# Side-chain chemistry at the interface of a minibinder and a DUF2247 protein

A protein surface that mixes hydrocarbon with charge poses a double problem: a binder must cover the nonpolar groups without stripping water from polar ones and leaving them unpaired. The site on this DUF2247 domain-containing protein from Pseudomonadota was of that kind, with aliphatic and aromatic side chains lying beside a glutamate.

Target sequence: MSVYPIPYDFINKIIELSWCDIRWGYEREIITLDIPINEAERRVLSGSYTDRELELSFVIPGQSDEVISLLKLLCSECEMDDESTAKQKWLFIVLRWLWENRHSFNDPLNEIAGIYADFSYPAEIEGFVNYMPPSDGYDPVIHTETENINRLMDNWRYYLERTSSVFER

Starting minibinder, 84 residues: RRRRRRRRRRRRRERRGSDDDGLDPEDVEYIASLMRRARNAGELSEEALGEGDEELAAIYYERKLDIVEEVREELEDIARLRRR

Computed backbone of the complex, before any changes:
């Protein structure tokens, strides 16, 4: 998986994650250990938390085995593990982050091609993978390179808008 | 510290007529500050340990534990008022 520096505050503003979602993201190397610790802190400060969440909120940075152990217990005890939904959430988070930061990259569409492979070729983003043929009757042969790029960017934006309405906090 | 805790407990009693299940904003801000300071102390302890200064690491770790205990006490005080 890519090593995008996605901060906790970005994630928390756009989506709610279960402990199993967070475990999935950590195991796929999408996030670092600060994410589960920060989510535990958020739940403590909300006033609705378990003893295990309180314990996680105090873990010292660098105690990776303790974070991983607590995260596994939280996932197994509190929530149904739905890997398909977890994958969809993380795909959205990564693509939303890349969109917001696209001007920091030489070729954001090339980054998307990497994300496509890393997420096992999800069909829902094929419309903006730059080497995939269009499925909607659009013919790139009769358009300019600029028009073809703009179409991919529009499909990316539309995916984000549609998916945001599904997961929006 | 004891005087500040007693003052916070008294103010909470004065506010306990609230039926909000979440933490009051003053409590959120105070507890968040404590948790941030506990994390910082833990980071300093790890840094000292990585530099081989076990005595300094222990001082920072004990500071972290003191702050963690204060957080637990504040949360318990809040929980007592919510149960009434």
């Amino acid at each position: 998986m890519s090593v995008y520096p996605i901060p906790y505050d970005f994630i928390n503003k756009i989506i709610e994650l279960s402990w199993c979602d967070i475990r999935w993201g950590y195991e796929r190397e999408i996030i670092t250990l600060d994410i589960p610790i920060n989510e535990a802190e958020r739940r403590v400060l909300s006033g609705s938390y378990t003893d295990r969440e309180l314990e996680l909120s105090f873990v010292i940075p660098g105690q990776s085995d303790e974070v991983i152990s607590l995260l596994k217990l939280l996932c197994s005890e509190c929530e149904m593990d739905d890997e398909s939904t977890a994958k969809q959430k993380w795909l959205f988070i990564v693509l939303r982050w890349l969109w917001e930061n696209r001007h920091s990259f030489n070729d954001p569409l090339n980054e998307i091609a990497g994300i496509y492979a890393d997420f096992s070729y999800p069909a829902e983003i094929e419309g903006f993978v730059n080497y995939m043929p269009p499925s909607d009757g659009y013919d790139p042969v009769i358009h300019t390179e600029t028009e073809n790029i703009n179409r991919l960017m529009d499909n990316w934006r539309y995916y984000l808008e549609r998916t945001s309405s599904v997961f929006e906090r | 510290r004891r005087r500040r805790r007693r003052r916070r407990r008294r103010r909470r009693r004065e506010r306990r007529g609230s039926d909000d299940d979440g933490l009051d904003p003053e409590d959120v801000e105070y507890i968040a500050s404590l948790m941030r300071r506990a994390r910082n102390a833990g980071e300093l302890s790890e840094e000292a340990l990585g530099e081989g200064d076990e005595e300094l690491a222990a001082i920072y770790y004990e500071r972290k534990l003191d702050i963690v205990e204060e957080v637990r006490e504040e949360l318990e005080d809040i929980a007592r008022l919510r149960r009434r």

All structures and outcomes here were computed rather than measured, and may not reflect real binding. Each mutant was built from, and compared with, the best design so far, termed the incumbent. Substitutions always refer to the binder.

## Target Phe58 and its surroundings

K64S + V71W was predicted to disfavor binding strongly. In the binder's third helix, Lys64 had hydrogen-bonded to the backbone of target Phe58 and touched target Ile60, while Val71 lay against that same phenylalanine. The mutant could not be placed reliably. Tryptophan may have been too bulky, although its effect could not be separated from that of serine.

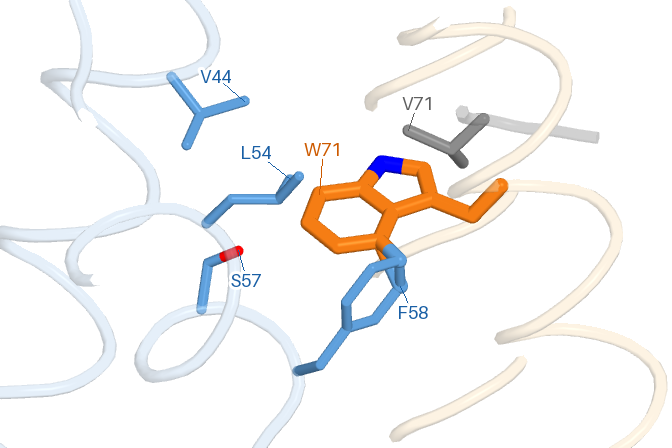
V71W beside target Val44, Leu54, Ser57 and Phe58, with the old side chain gray, the new one orange and target residues blue. In every panel, a dashed line is a polar contact in that particular model; only those that persist from model to model count as bonds in the text.

Predicted binding after E43Q + V71D was far worse than that of the incumbent, and no dependable complex emerged. Binder Glu43 had only grazed target Pro61, so the likelier cause was the replacement of Val71 by a carboxylate, which is costly to bury against target Phe58.

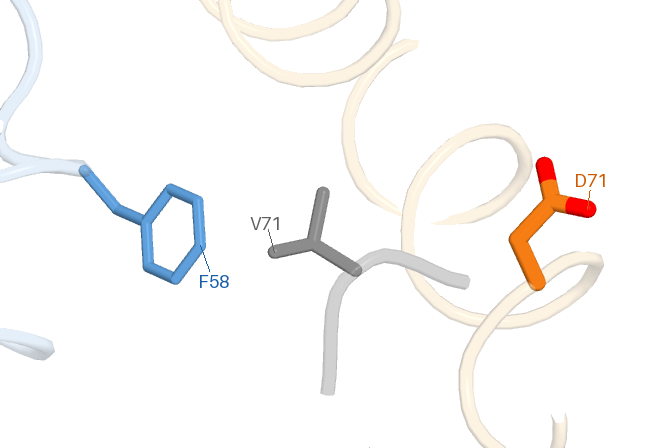
V71D with target Phe58.

The I31L + E46Q mutant was modelled as neither stronger nor weaker, and was not retained. Binder Leu31 preserved the contact with target Leu45, as might be expected of an isomer of isoleucine. Binder Gln46 still met target Pro61 but no longer Ile60, at no evident net cost.

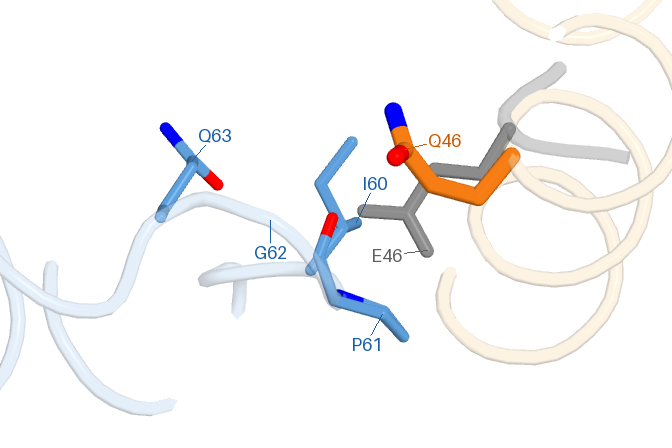
E46Q beside target Ile60, Pro61, Gly62 and Gln63.

With Y61E + L75K, the binder was expected to bind far worse, and its position became uncertain. Binder Leu75 had nestled among target Val44, Tyr49 and Leu54, a nonpolar cluster probably ill suited to lysine. Binder Tyr61 had made no consistent target contact, but replacing it could have disturbed the fold.

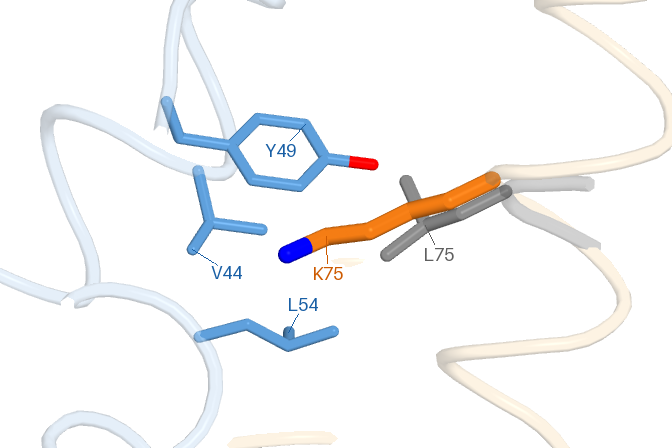
L75K with target Val44, Tyr49 and Leu54.

## The helical face opposite target Glu41 and Leu54

R39F + K64L strongly disfavored binding in the prediction, leaving no trustworthy arrangement of the chains. Binder Arg39 had formed a salt bridge with target Glu41 and a hydrogen bond to target Asn38. Neither new side chain could supply these bonds or the one made by binder Lys64, which plausibly accounted for the loss.

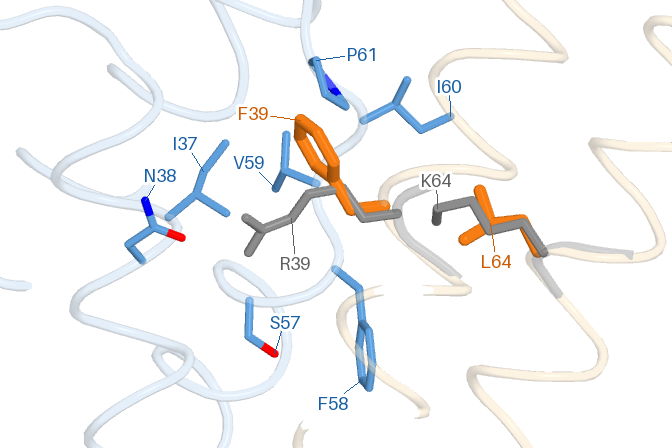
R39F + K64L near target Asn38, Phe58 and Ile60.

Computed binding after M35F + E43Y was worse than that of the incumbent. Binder Phe35 retained methionine's contacts with target Glu41, Val44 and Leu45, but exchanged Phe58 for Ser57. Binder Tyr43 gained a hydrogen bond to target Asp34, and binder Arg72 reached target Phe58. A rigid ring may have fitted position 35 poorly, though the contacts did not clearly explain the decline.

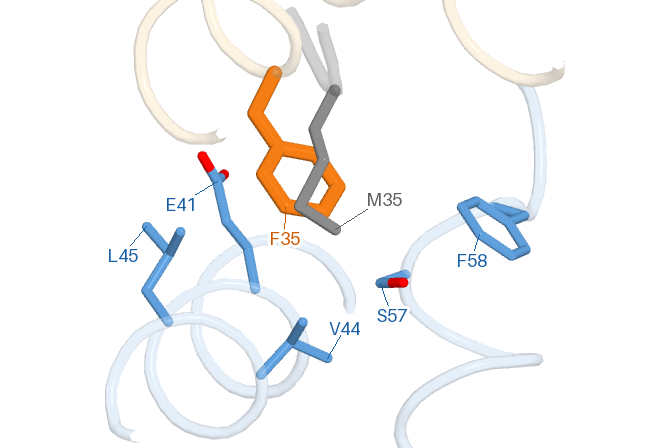
M35F among target Glu41, Val44, Leu45, Ser57 and Phe58.

The G42S + R72Y mutant was predicted to be the stronger binder and became the incumbent. Binder Ser42 rested on target Ile60, which glycine had scarcely reached, and binder Tyr72 covered target Phe58 as well as Leu54. Binder Lys64 relinquished its contacts, while binder Arg39 moved against target Phe58 and Ile60 and hydrogen-bonded to the Ser57 backbone. Fuller coverage of this patch probably helped, but neither substitution could be credited alone.

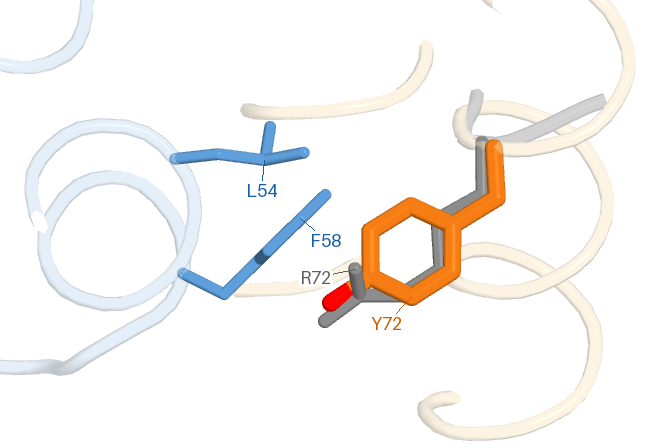
R72Y with target Leu54 and Phe58.

Once A32G + M35I was added, the binder was expected to bind better, and both substitutions were carried forward. Binder Gly32 largely gave up alanine's contact with target Leu45. Binder Ile35 also left Leu45, keeping target Glu41 and Val44 and adding Ser57 and Phe58, while binder Arg36 gained a salt bridge to Glu41. The more compact pair may have let the second helix settle more favorably.

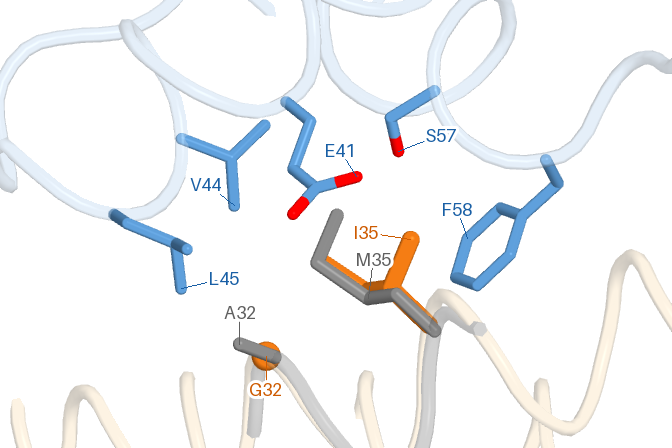
A32G + M35I opposite target Glu41, Val44, Leu45, Ser57 and Phe58.

G32I + R39W was computed to disfavor binding heavily, with no reliable docking geometry. In the incumbent, Arg39 lay along target Ile37, Phe58 and Ile60 while bonding to Glu41 and the Ser57 backbone. Tryptophan offered nonpolar surface but no charge, and isoleucine at binder position 32 may have crowded target Leu45.

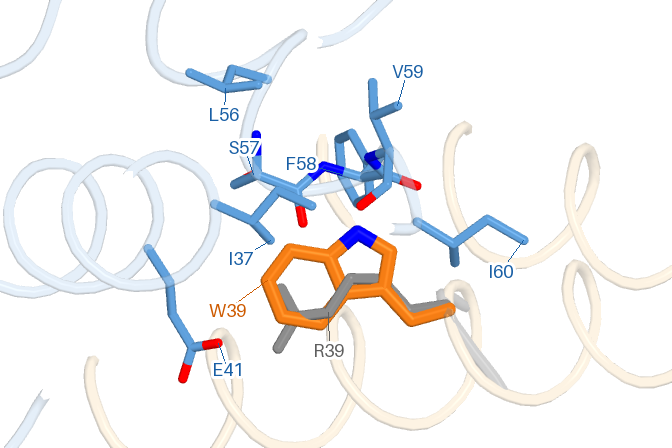
R39W with target Ile37, Glu41, Ser57, Phe58 and Ile60.

Modelled binding after I35N + R39V was far worse than that of the incumbent, and the complex was poorly defined. Asparagine put an amide where binder Ile35 had met target Val44 and Phe58, and valine lacked arginine's reach and charge. Either change might have sufficed.

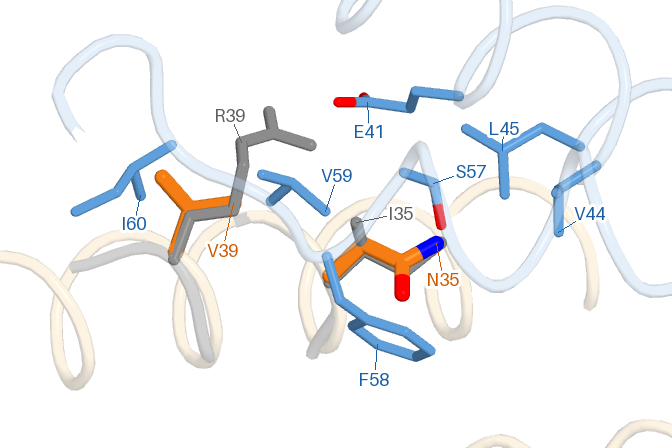
I35N + R39V near target Glu41, Val44, Ser57 and Phe58.

## The flanks at target Ile60 and Gly47

The E43D + E46R mutant was predicted to be neither stronger nor weaker, so the incumbent stood. Binder Asp43 maintained the contact with target Ile60. Binder Arg46, replacing a glutamate that only brushed the target, touched target Ile60 and Gly62 and hydrogen-bonded to the latter's backbone. Such a bond may have gained little over one to water.

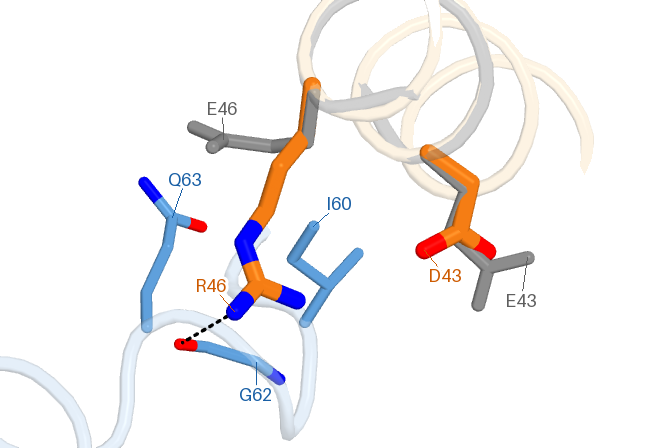
E43D + E46R beside target Ile60, Gly62 and Gln63.

With R39A + L75I, the binder was expected to bind far worse and could not be positioned with confidence. Alanine removed the side chain that had linked target Glu41 to the Ser57 backbone, a probable cause. Branching at binder position 75 might also have spoiled the fit against target Tyr49 and Leu54.

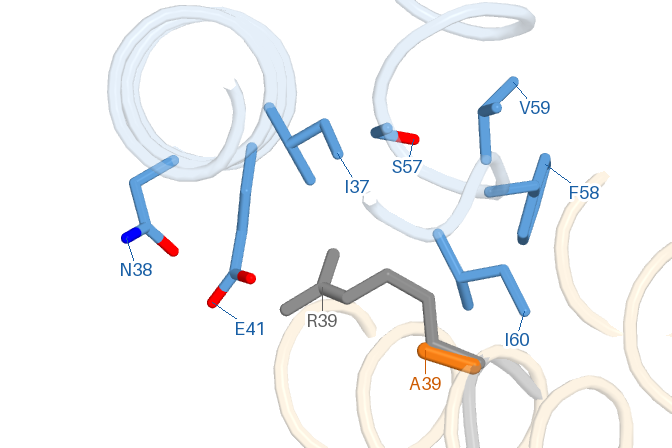
R39A with target Ile37, Glu41, Ser57, Phe58 and Ile60.

L23I + R82F had a roughly neutral influence on predicted binding and was not kept. Binder Ile23 stayed against target Gly47 but traded Leu45 for Ser46. Binder Phe82 lost arginine's hydrogen bond to the Gly47 backbone and found no lasting contact, suggesting that the bond was dispensable. Contact with target Val44 passed from binder Ile35 to Leu75.

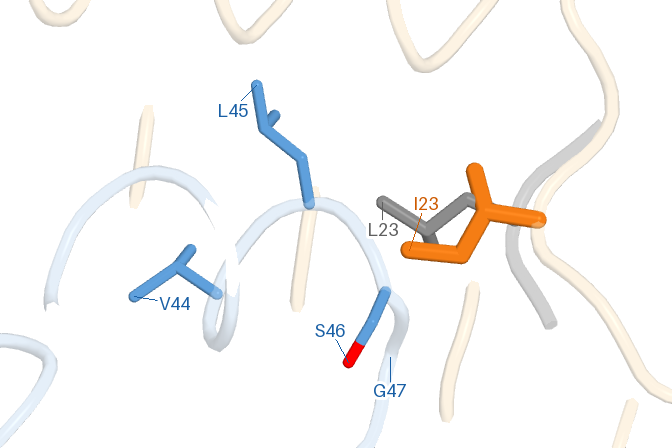
L23I beside target Val44, Leu45, Ser46 and Gly47.

Computed binding after S42D + Y72D was on par with that of the incumbent, which remained in place. Binder Asp42 still touched target Ile60 and added a hydrogen bond to Gln63. Binder Asp72 lost target Phe58 and only skimmed Leu54, and binder Ile35 parted from target Val44. Either the new bond offset these losses or the tyrosine ring mattered less than its contacts implied.

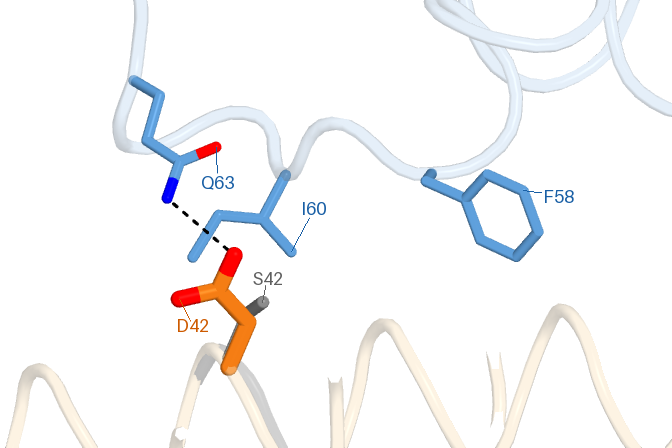
S42D with target Phe58, Ile60 and Gln63.

The R39V + S42N mutant was modelled as much the weaker binder. It adopted a different pose, in which neither new residue held a consistent target contact. Because binder position 42 had accommodated the similarly sized aspartate, the loss of binder Arg39 and its bonds to target Glu41 and Ser57 was the more plausible explanation.

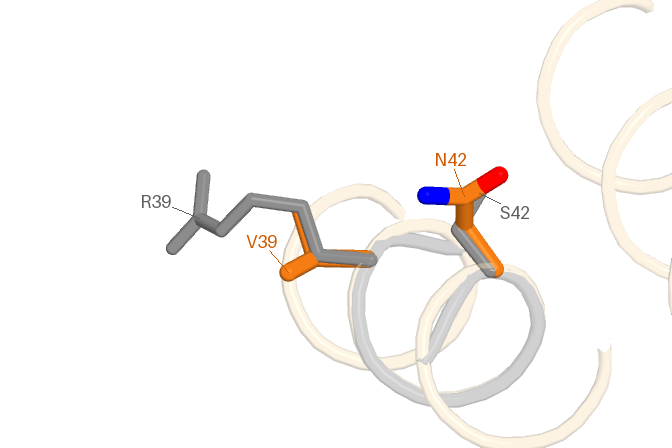
Close-up of R39V + S42N.

## The interface as a whole

The best design carried A32G + M35I + G42S + R72Y. It was predicted to bind far better than the starting design, with a confidently modelled interface.

Final sequence: RRRRRRRRRRRRRERRGSDDDGLDPEDVEYIGSLIRRARNASELSEEALGEGDEELAAIYYERKLDIVEEVYEELEDIARLRRR

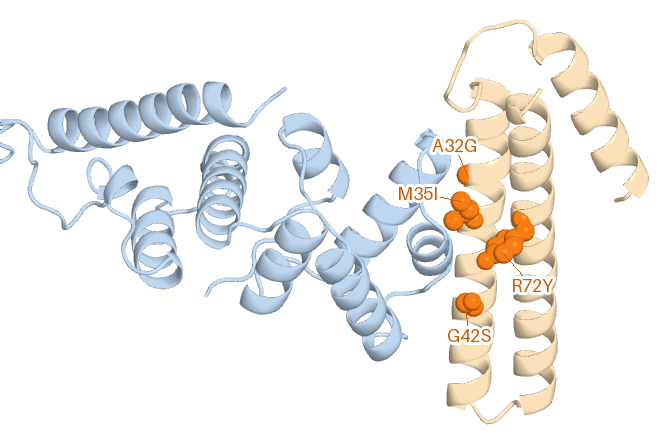
The final complex, with the target pale blue, the binder pale orange and side chains that differ from the start as orange spheres.

The predictions favored a nonpolar surface around target Phe58, supplied by binder Ile35, Ala38, Val68 and Val71, with binder Leu75 covering target Tyr49 and Leu54. Beside it, they favored arginines at binder positions 36 and 39 to pair with target Glu41. Arg39 appeared especially important: every mutant lacking it fared far worse, although each carried a second substitution.

Within the binder, Gly32 with Ile35 and Ser42 with Tyr72 were favored as pairs, though aspartates at both 42 and 72 served about equally well. Positions 23, 31, 46 and 82 tolerated the changes tried, and position 43 accepted aspartate. As far as paired substitutions could show, the predictions argued against charge at 71 or 75, a bulky ring at 35 or 71, a polar amide at 35 and, most consistently, the removal of Arg39.